The target is a DUF1033 domain-containing protein from Staphylococcaceae.

Target sequence: MFKVVLLTADYEGWWFFSDWQEHVQVTINCESYKEMELQYIKMCKLLDQKYKVKQTGKYGITSFYNTCDIRYCDDCDDDVQIYHTPLMLIDGKLCEEHVKYLNFLK

Starting nanobody, numbered sequentially along the chain: DVQLVESGGGLVQAGGSLRLSCAASGFTFSKRRMYWGRQAPGKGREWVSGINEKGDSTYYADSVKGRFTISRDNAKNTLYLQMNNLKPEDTALYYCARNPPIPSPNGYWGQGTQVTVSS

Modelled complex:
């Protein structure tokens, strides 16, 4: 099954820690790899318009944020940066081919 | 005051091993995700490994996967990086970081510990 998800968390989504499902804000179910790529590109374009900072990590995954988007974390007793990271998933596993979006942006 | 103090670096021959330590203070270590990064001379900063609060979810850069092992001891407020089968391209200044993993008002990077791998 092909999915595009948007993670909104206090870590960039490329870390893909085991609690990642708790941070999913949007899920787009897709019927093909090509549809998944199109939805991923659309989501990245929307995020690029909304957030000033983007950073690329493992598998070409891009995380988007504004430096002013800070949330107080009671458990941490500290402020944390909020990141928005679109991810492509195939059968619940992180896709290792996000580099295609970066080439499109450049 | 948040402090992260790296140690355990040094000069080692290729194929050797080192164990890095990061002593943490000034925050609740057991509730923070932790990371190792490195910077080689003339290159940008590179993330090496990350670990969740409990230590049961880990991340490794492809260049170090299978050779490096991240771990933590929450009772000692200490983060570790076991580095095996070291290569000259692993030569870098290594530093730990707490969540968030980038330089920011809420992030902290120590001075780091130097690892030099000779051929």
């Amino acid at each position: 099954m092909f999915k595009v998800v948007l993670l909104t968390a206090d870590y960039e989504g490329w870390w893909f820690f085991s609690d990642w499902q708790e941070h999913v804000q949007v899920t787009i179910n897709c019927e093909s790899y090509k549809e998944m790529e199109l939805q991923y590109i659309k989501m990245c374009k929307l995020l690029d318009q909304k957030y000033k900072v983007k950073q690329t990590g493992k598998y070409g995954i891009t995380s988007f944020y504004n430096t002013c988007d800070i949330r107080y974390c009671d458990d941490c007793d500290d402020d944390v940066q909020i990141y928005h990271t679109p991810l492509m998933l195939i059968d619940g596993k992180l896709c290792e081919e996000h580099v295609k979006y970066l080439n499109f942006l450049k | 005051d948040v402090q992260l103090v790296e140690s355990g670096g040094g000069l080692v021959q290729a194929g050797g091993s080192l164990r890095l330590s990061c002593a943490a203070s000034g925050f609740t270590f057991s509730k923070r995700r932790m990371y190792w990064g490195r910077q080689a001379p003339g290159k940008g900063r590179e993330w090496v490994s990350g670990i969740n609060e409990k230590g049961d979810s880990t991340y490794y850069a492809d260049s170090v996967k299978g050779r490096f092992t991240i771990s933590r001891d929450n009772a000692k407020n200490t983060l570790y990086l076991q580095m095996n089968n070291l290569k000259p391209e692993d030569t870098a200044l290594y530093y730990c970081a707490r969540n968030p993993p980038i330089p920011s008002p809420n992030g902290y990077w120590g001075q780091g510990t130097q690892v030099t791998v000779s051929s």

Nothing here is measured; all structures and effects on binding are a model's predictions.

The first candidate carries Arg33Tyr in CDR1 and Pro101Asn in CDR3, and as a result predicted affinity increases. Arg33 forms a salt bridge with target Asp10 and rests against target Tyr11 and Phe17. Tyrosine gives up the bridge, keeps both aromatic neighbours and hydrogen-bonds to target Asp19 and His23. Asn101 bonds to target Glu12, where proline had no stable contact. The nanobody also shifts, bringing its Phe27 against target Asp78 and its Thr28 into hydrogen bonds with the backbone of target Asp75 and Cys76. Call these Phe27 and Thr28 contacts the CDR1 anchor. Either mutation could explain the gain, and both enter the baseline, the best design so far.

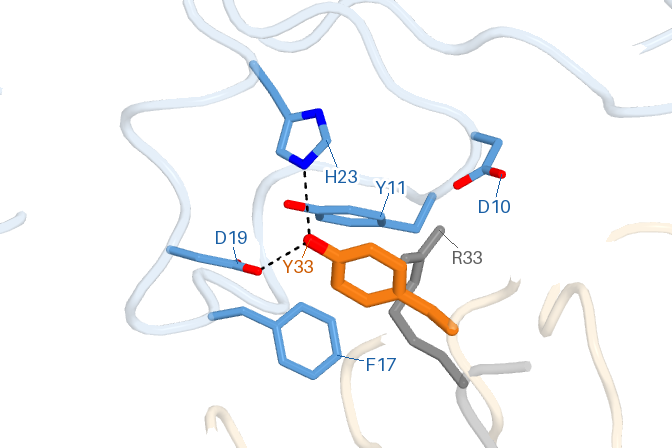
Arg33Tyr, with the old side chain gray, the new one orange, and target Asp10, Tyr11, Phe17, Asp19 and His23 blue. Each close-up shows one of several predicted models, with close polar atoms joined by dashes; the text counts only contacts that most of the models share.

A note on Asn99Glu with Pro100Ser, in CDR3: the pair greatly weakens predicted affinity. Asn99 only grazes target Asp10 and Gln81, and glutamate finds no lasting partner. Ser100 keeps proline's contact with target Trp15 and adds a hydrogen bond to target Glu12, but the CDR1 anchor is lost. Negative charge near target Asp10 may be unwelcome, and removing proline may loosen the loop.

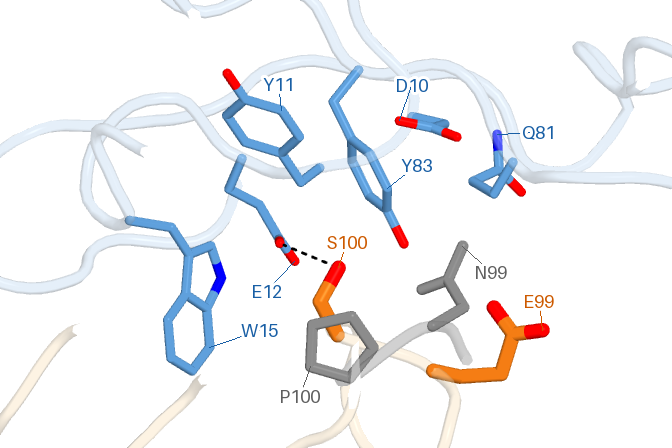
Pro100Ser and Asn99Glu beside target Asp10, Glu12, Trp15 and Gln81.

Following Asp56Asn and Ser57Ala in CDR2, the target is expected to be bound about as well as by the baseline, which stays unchanged. Either residue at position 56 merely brushes target Ser18. Alanine loses Ser57's hydrogen bonds to that serine and its contact with target Phe17, lying against target Ser18 and Asp19 instead. Those bonds therefore seem dispensable.

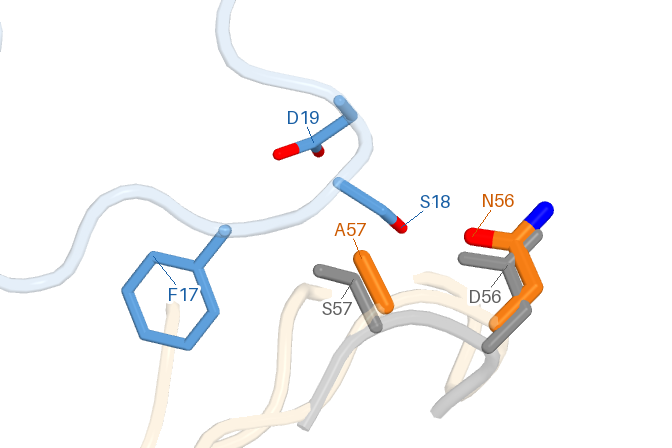
Ser57Ala and Asp56Asn with target Phe17, Ser18 and Asp19.

Asn52Asp in CDR2 with Asn99Asp is worth a look, because it impairs modelled binding. Asn52 hydrogen-bonds to target Asp19, whereas aspartate, similar in shape but lacking the amide donor, only skims target Phe17 and Ser18. Asp99 holds no contact, and the CDR1 anchor goes. Both mutations plausibly suffer from adding acid to an acidic surface.

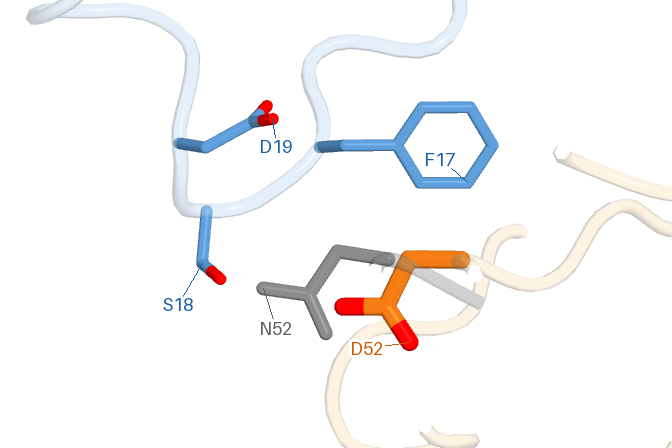
Asn52Asp near target Phe17, Ser18 and Asp19.

As a result of Ser57Asn, Asn99Arg and the CDR3 mutation Tyr108Asn, computed affinity falls steeply. In the baseline, Ser57 bonds to target Ser18, Asn99 touches the target lightly and Tyr108 has no steady partner. The candidate cannot be placed reliably, so its contacts offer no explanation, though arginine may be too large for position 99.

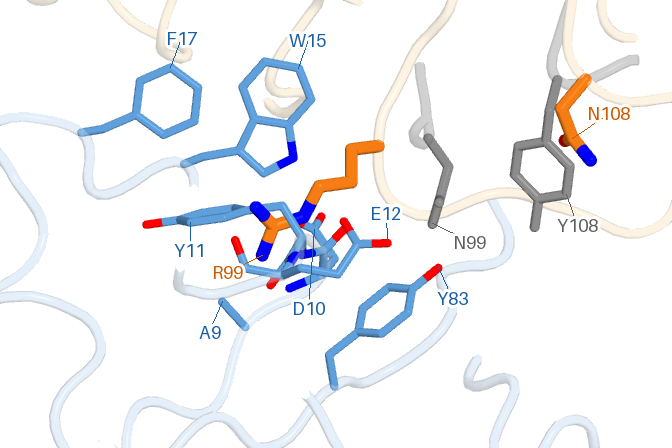
Asn99Arg and Tyr108Asn laid onto the baseline's pose, with target Asp10, Glu12, Trp15 and Tyr83.

A note on Asn52Arg, Asn99Leu and Tyr108His: together they sharply weaken predicted affinity. The bond from Asn52 to target Asp19 is the only firm contact among the replaced residues. Again no trustworthy pose emerges. Crowding where the small asparagines sat is possible, but no single mutation can be blamed.

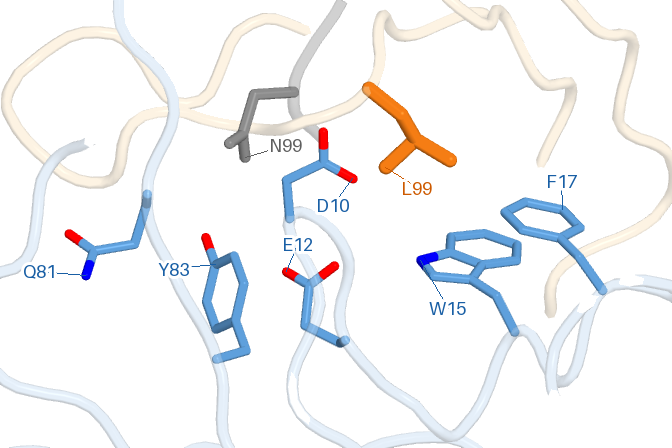
Asn99Leu among target Asp10, Trp15, Gln81 and Tyr83.

Following Phe27His in CDR1 and Ser57Leu, the target is predicted to be bound far worse than by the baseline. One mutation alters the ring lying on target Asp78; the other puts a branched hydrocarbon where a small hydroxyl meets target Ser18. The new binding geometry is uncertain. Since alanine appears tolerated at 57, leucine's bulk or the loss of phenylalanine is a likelier cause than the missing hydroxyl.

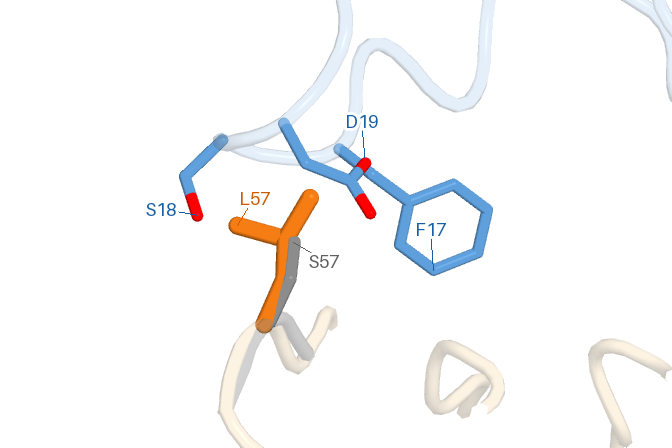
Ser57Leu laid onto the baseline's pose, beside target Phe17, Ser18 and Asp19.

Glu53Tyr in CDR2, with Pro100Ser and Ser104Leu in CDR3, deserves a look because it impairs predicted binding. Tyrosine removes a negative charge close to target Asp19 but gains no contact. Leu104 reaches target Gln81, which serine did not, and Ser100 again bonds to target Glu12. These local changes look harmless, yet the CDR1 anchor is lost, perhaps because Pro100's rigidity helps set the whole pose.

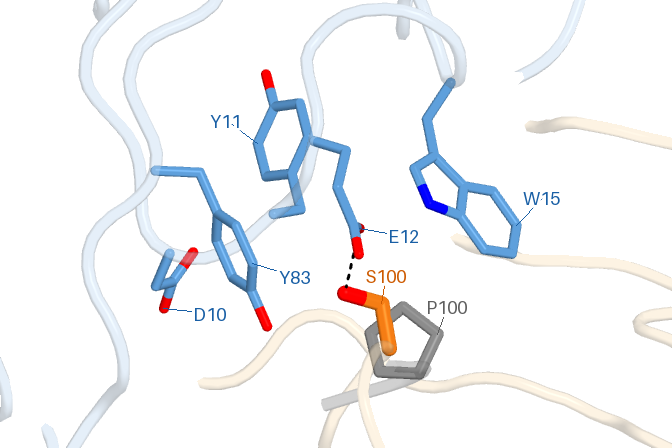
Pro100Ser with target Tyr11, Glu12 and Trp15.

As a result of Glu53Arg and Lys54Asp in CDR2, together with Ser104Leu, predicted affinity increases. Arginine turns the like-charge encounter with target Asp19 into salt bridges with target Asp19 and Glu22. Position 54 has no stable contact before or after, Leu104 again meets target Gln81, and binder Asn52 settles against target Phe17. The charge reversal at 53 is the most persuasive explanation, although it is not tested alone. All three mutations join the baseline.

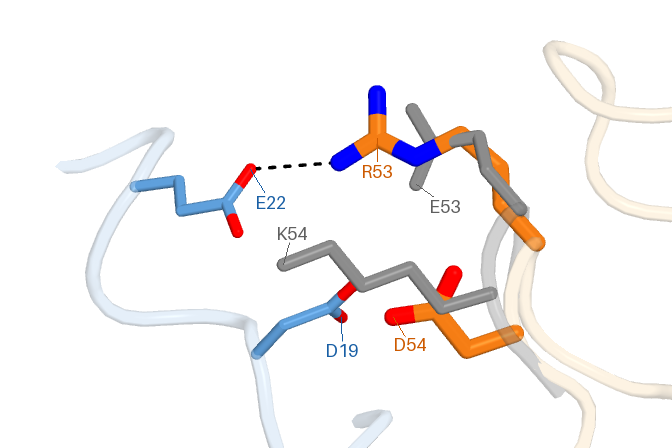
Glu53Arg and Lys54Asp with target Asp19 and Glu22.

A note on Pro103Phe with Gly107Ala, both in CDR3: they improve computed affinity. Phenylalanine lays its ring against target Gln55, where proline had no partner. Binder Asn101 gains a hydrogen bond to target Tyr83, while the salt bridge between binder Asp62 and target Lys58 disappears. Position 107 has no steady contact either way, so any benefit from alanine may come from restricting the loop. Both mutations are carried forward.

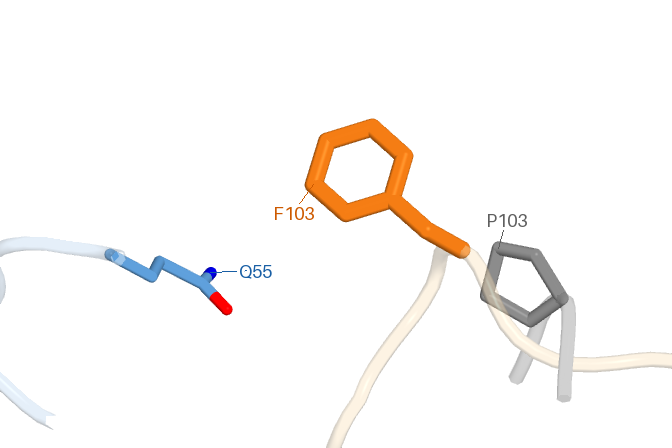
Pro103Phe beside target Gln55.

Following Thr28Phe in CDR1 and Asn99Tyr, the target is expected to be bound much more weakly than by the baseline. Thr28 bonds to the backbone of target Asp75 and Cys76, and Asn99 by now bonds to target Tyr83. The model finds no dependable arrangement for this candidate. Large rings may simply not fit where these small polar residues sit.

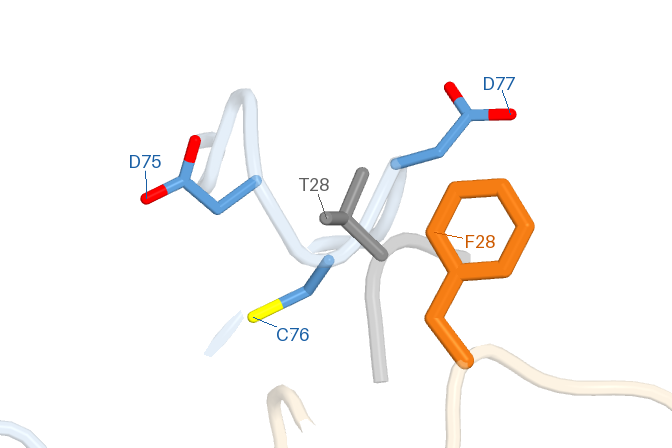
Thr28Phe with target Asp75, Cys76 and Asp77.

Arg53Pro with Asp56Ser merits attention because it impairs modelled binding. Proline cannot replace Arg53's salt bridge to target Glu22, and position 56 still only grazes target Ser18. Nearby, binder Tyr33 stops packing against target Asp19, and binder Asn52 leaves target Phe17. The lost charge is a likely cause, possibly compounded by proline's constraint on the backbone.

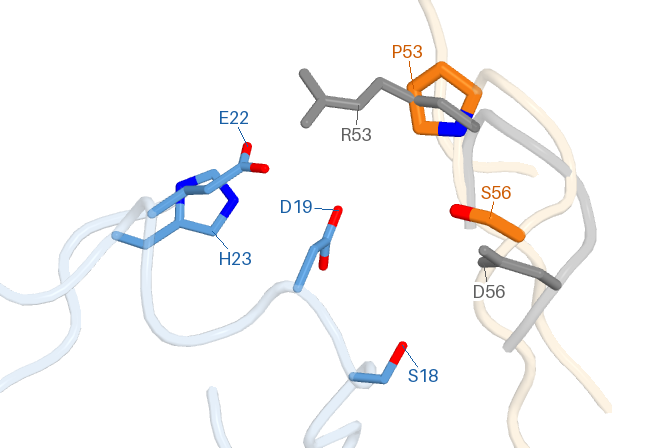
Arg53Pro and Asp56Ser near target Ser18, Asp19 and Glu22.

As a result of Arg53Glu, Asn101Pro and Phe103Asn, predicted affinity drops sharply. The first two restore starting residues, removing the bridge to target Glu22 and the hydrogen bonds Asn101 now makes to target Tyr65 and Tyr83. The smaller Asn103 scarcely reaches target Gln55. Each position gives something up, so their shares of the loss cannot be separated.

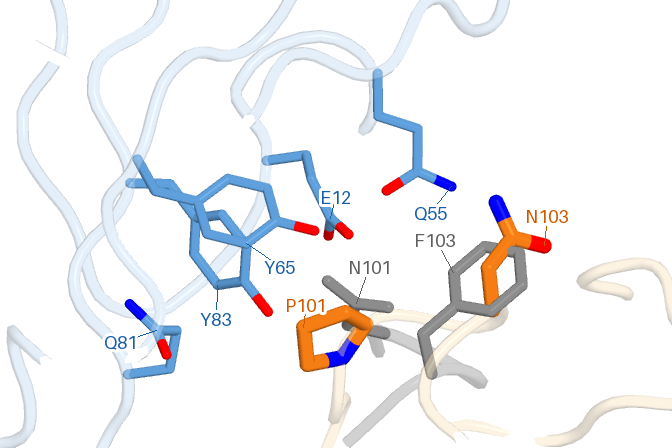
Asn101Pro and Phe103Asn with target Gln55, Tyr65 and Tyr83.

A note on Arg32Tyr and Tyr33Asn in CDR1, with Asn52Phe: they greatly weaken computed affinity. Arg32 bridges target Asp10 and Asp78, whereas neutral tyrosine engages only target Cys76. Asn33 retains target Phe17 but loses target Tyr11, Asp19 and His23. Phe52 lies against target Phe17 and Asp19 without asparagine's hydrogen bond, and the CDR1 anchor is gone. Packing alone seems a poor substitute for polar partners to these acids.

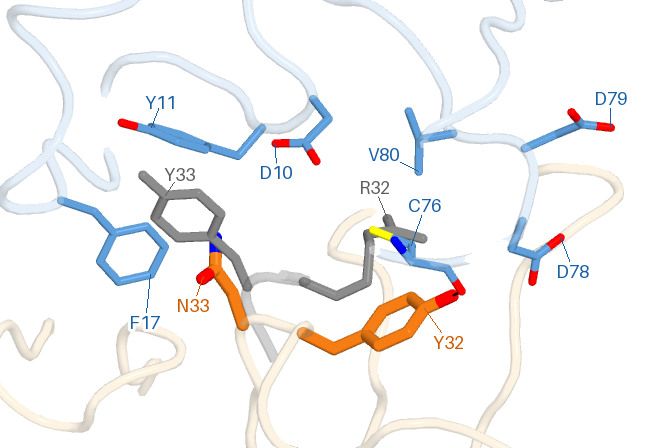
Tyr33Asn and Arg32Tyr among target Asp10, Tyr11, Phe17, Cys76 and Asp78.

Following Arg32Lys and Tyr33Ile, the target is predicted to be bound far less well than by the baseline. Lysine keeps the bridge to target Asp78 and bonds to the backbone of target Asp79, but loses target Asp10, which binder Arg53 picks up. Isoleucine still touches target Tyr11 and Phe17, yet its side chain cannot hydrogen-bond to target Asp19 or His23. The CDR1 anchor is lost too. Preserving charge and hydrophobicity is apparently insufficient without arginine's forked tip, tyrosine's hydroxyl-bearing ring, or both.

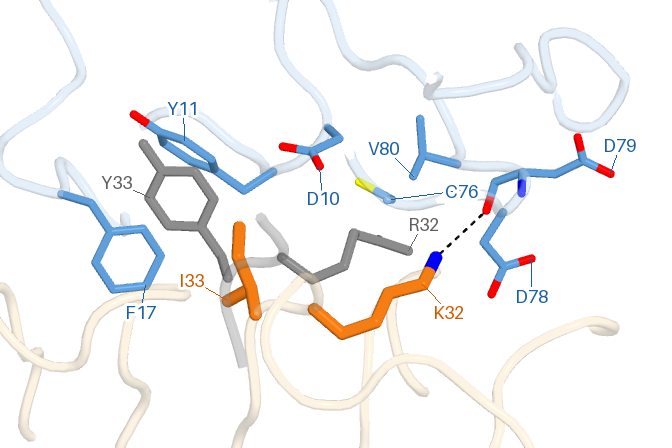
Tyr33Ile and Arg32Lys with target Asp10, Tyr11, Phe17, Asp78 and Asp79.

Ile51Asp with Tyr59Phe, in CDR2, is worth examining because it severely impairs predicted binding. Phenylalanine sits against target Trp15 and Lys58 just as tyrosine does, and position 51 stays in marginal contact with target Phe17. Binder Asn101 loses its bond to target Tyr83, but the contacts hardly explain so large a fall. Ile51 usually points into a nanobody's core, so a charge there may disturb the fold.

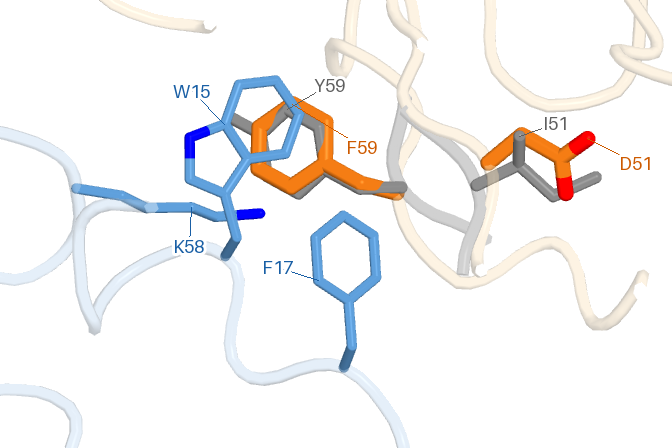
Tyr59Phe and Ile51Asp near target Trp15, Phe17 and Lys58.

As a result of Arg53Gln and Asp56Ser, modelled affinity decreases. Glutamine is long and polar but uncharged: it loses the bridge to target Glu22 and only brushes target Asp19. Ser56 remains peripheral. With glutamine faring like proline, charge at 53 looks important, although both candidates share Asp56Ser, which could contribute.

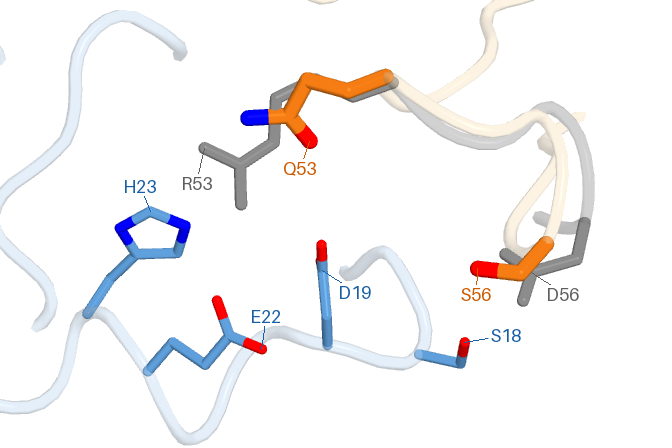
Arg53Gln and Asp56Ser beside target Ser18, Asp19 and Glu22.

A note on Asn99Asp with Pro100Ser: the pair strongly weakens predicted affinity. Aspartate loses Asn99's hydrogen bond to target Tyr83. Serine keeps target Trp15 and bonds to target Glu12, but gives up proline's contact with target Tyr11, and the CDR1 anchor lets go. Once more, a new hydrogen bond seems unable to repay added negative charge and a looser loop.

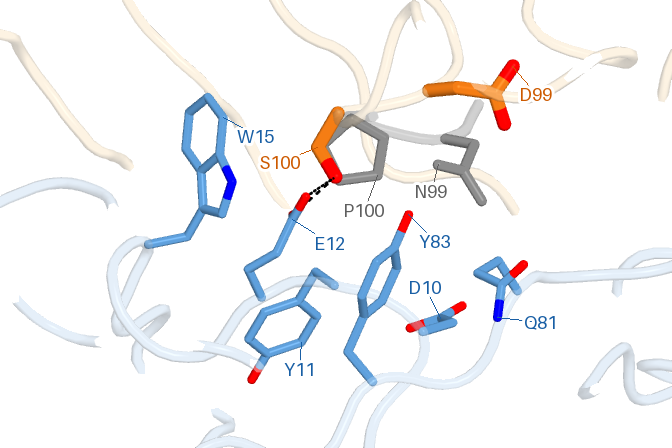
Pro100Ser and Asn99Asp with target Tyr11, Glu12, Trp15 and Tyr83.

The best design overall carries Arg33Tyr, Glu53Arg, Lys54Asp, Pro101Asn, Pro103Phe, Ser104Leu and Gly107Ala. It is predicted to bind far better than the starting nanobody, with a confidently modelled interface.

Final sequence: DVQLVESGGGLVQAGGSLRLSCAASGFTFSKRYMYWGRQAPGKGREWVSGINRDGDSTYYADSVKGRFTISRDNAKNTLYLQMNNLKPEDTALYYCARNPNIFLPNAYWGQGTQVTVSS

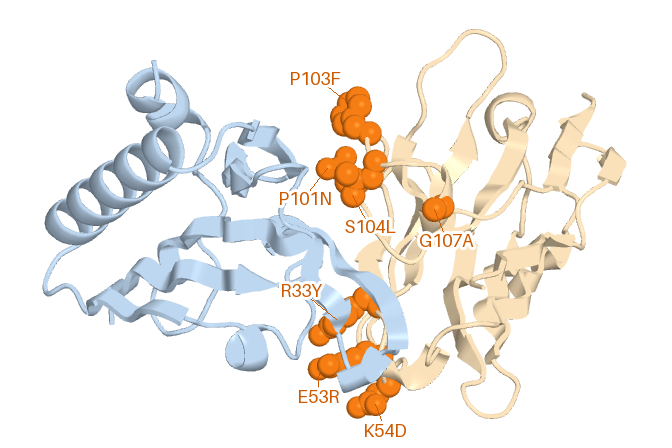
The final complex, with the target pale blue, the binder pale orange and side chains that differ from the start as orange spheres.

The predictions favor a binder that meets this target's acids with arginines and hydrogen-bond donors. Binder Arg32 pairs with target Asp10 and Asp78, binder Arg98 with target Asp78, and binder Arg53 with target Glu22. Binder Tyr33 and Asn52 both bond to target Asp19. The target's aromatic patch of Tyr11, Trp15 and Phe17 is covered largely by rings, from binder Tyr33, Tyr35, Trp47, Tyr59 and Pro100.

Around that centre, the favored binder keeps Phe27 and Thr28 as its CDR1 anchor and a small residue at 57. Its CDR3 offers asparagines at 99 and 101 to target Tyr83, and larger hydrophobic side chains at 103 and 104 to target Gln55 and Gln81.

Because the mutations come in groups, each preference is an inference. Taken together, the predictions argue against acids at binder positions 51, 52, 53 and 99, against bulk at 28, 52, 57 and 99, and against replacing Arg32, Tyr33, Arg53 or Pro100, even when the replacement offers a new hydrogen bond.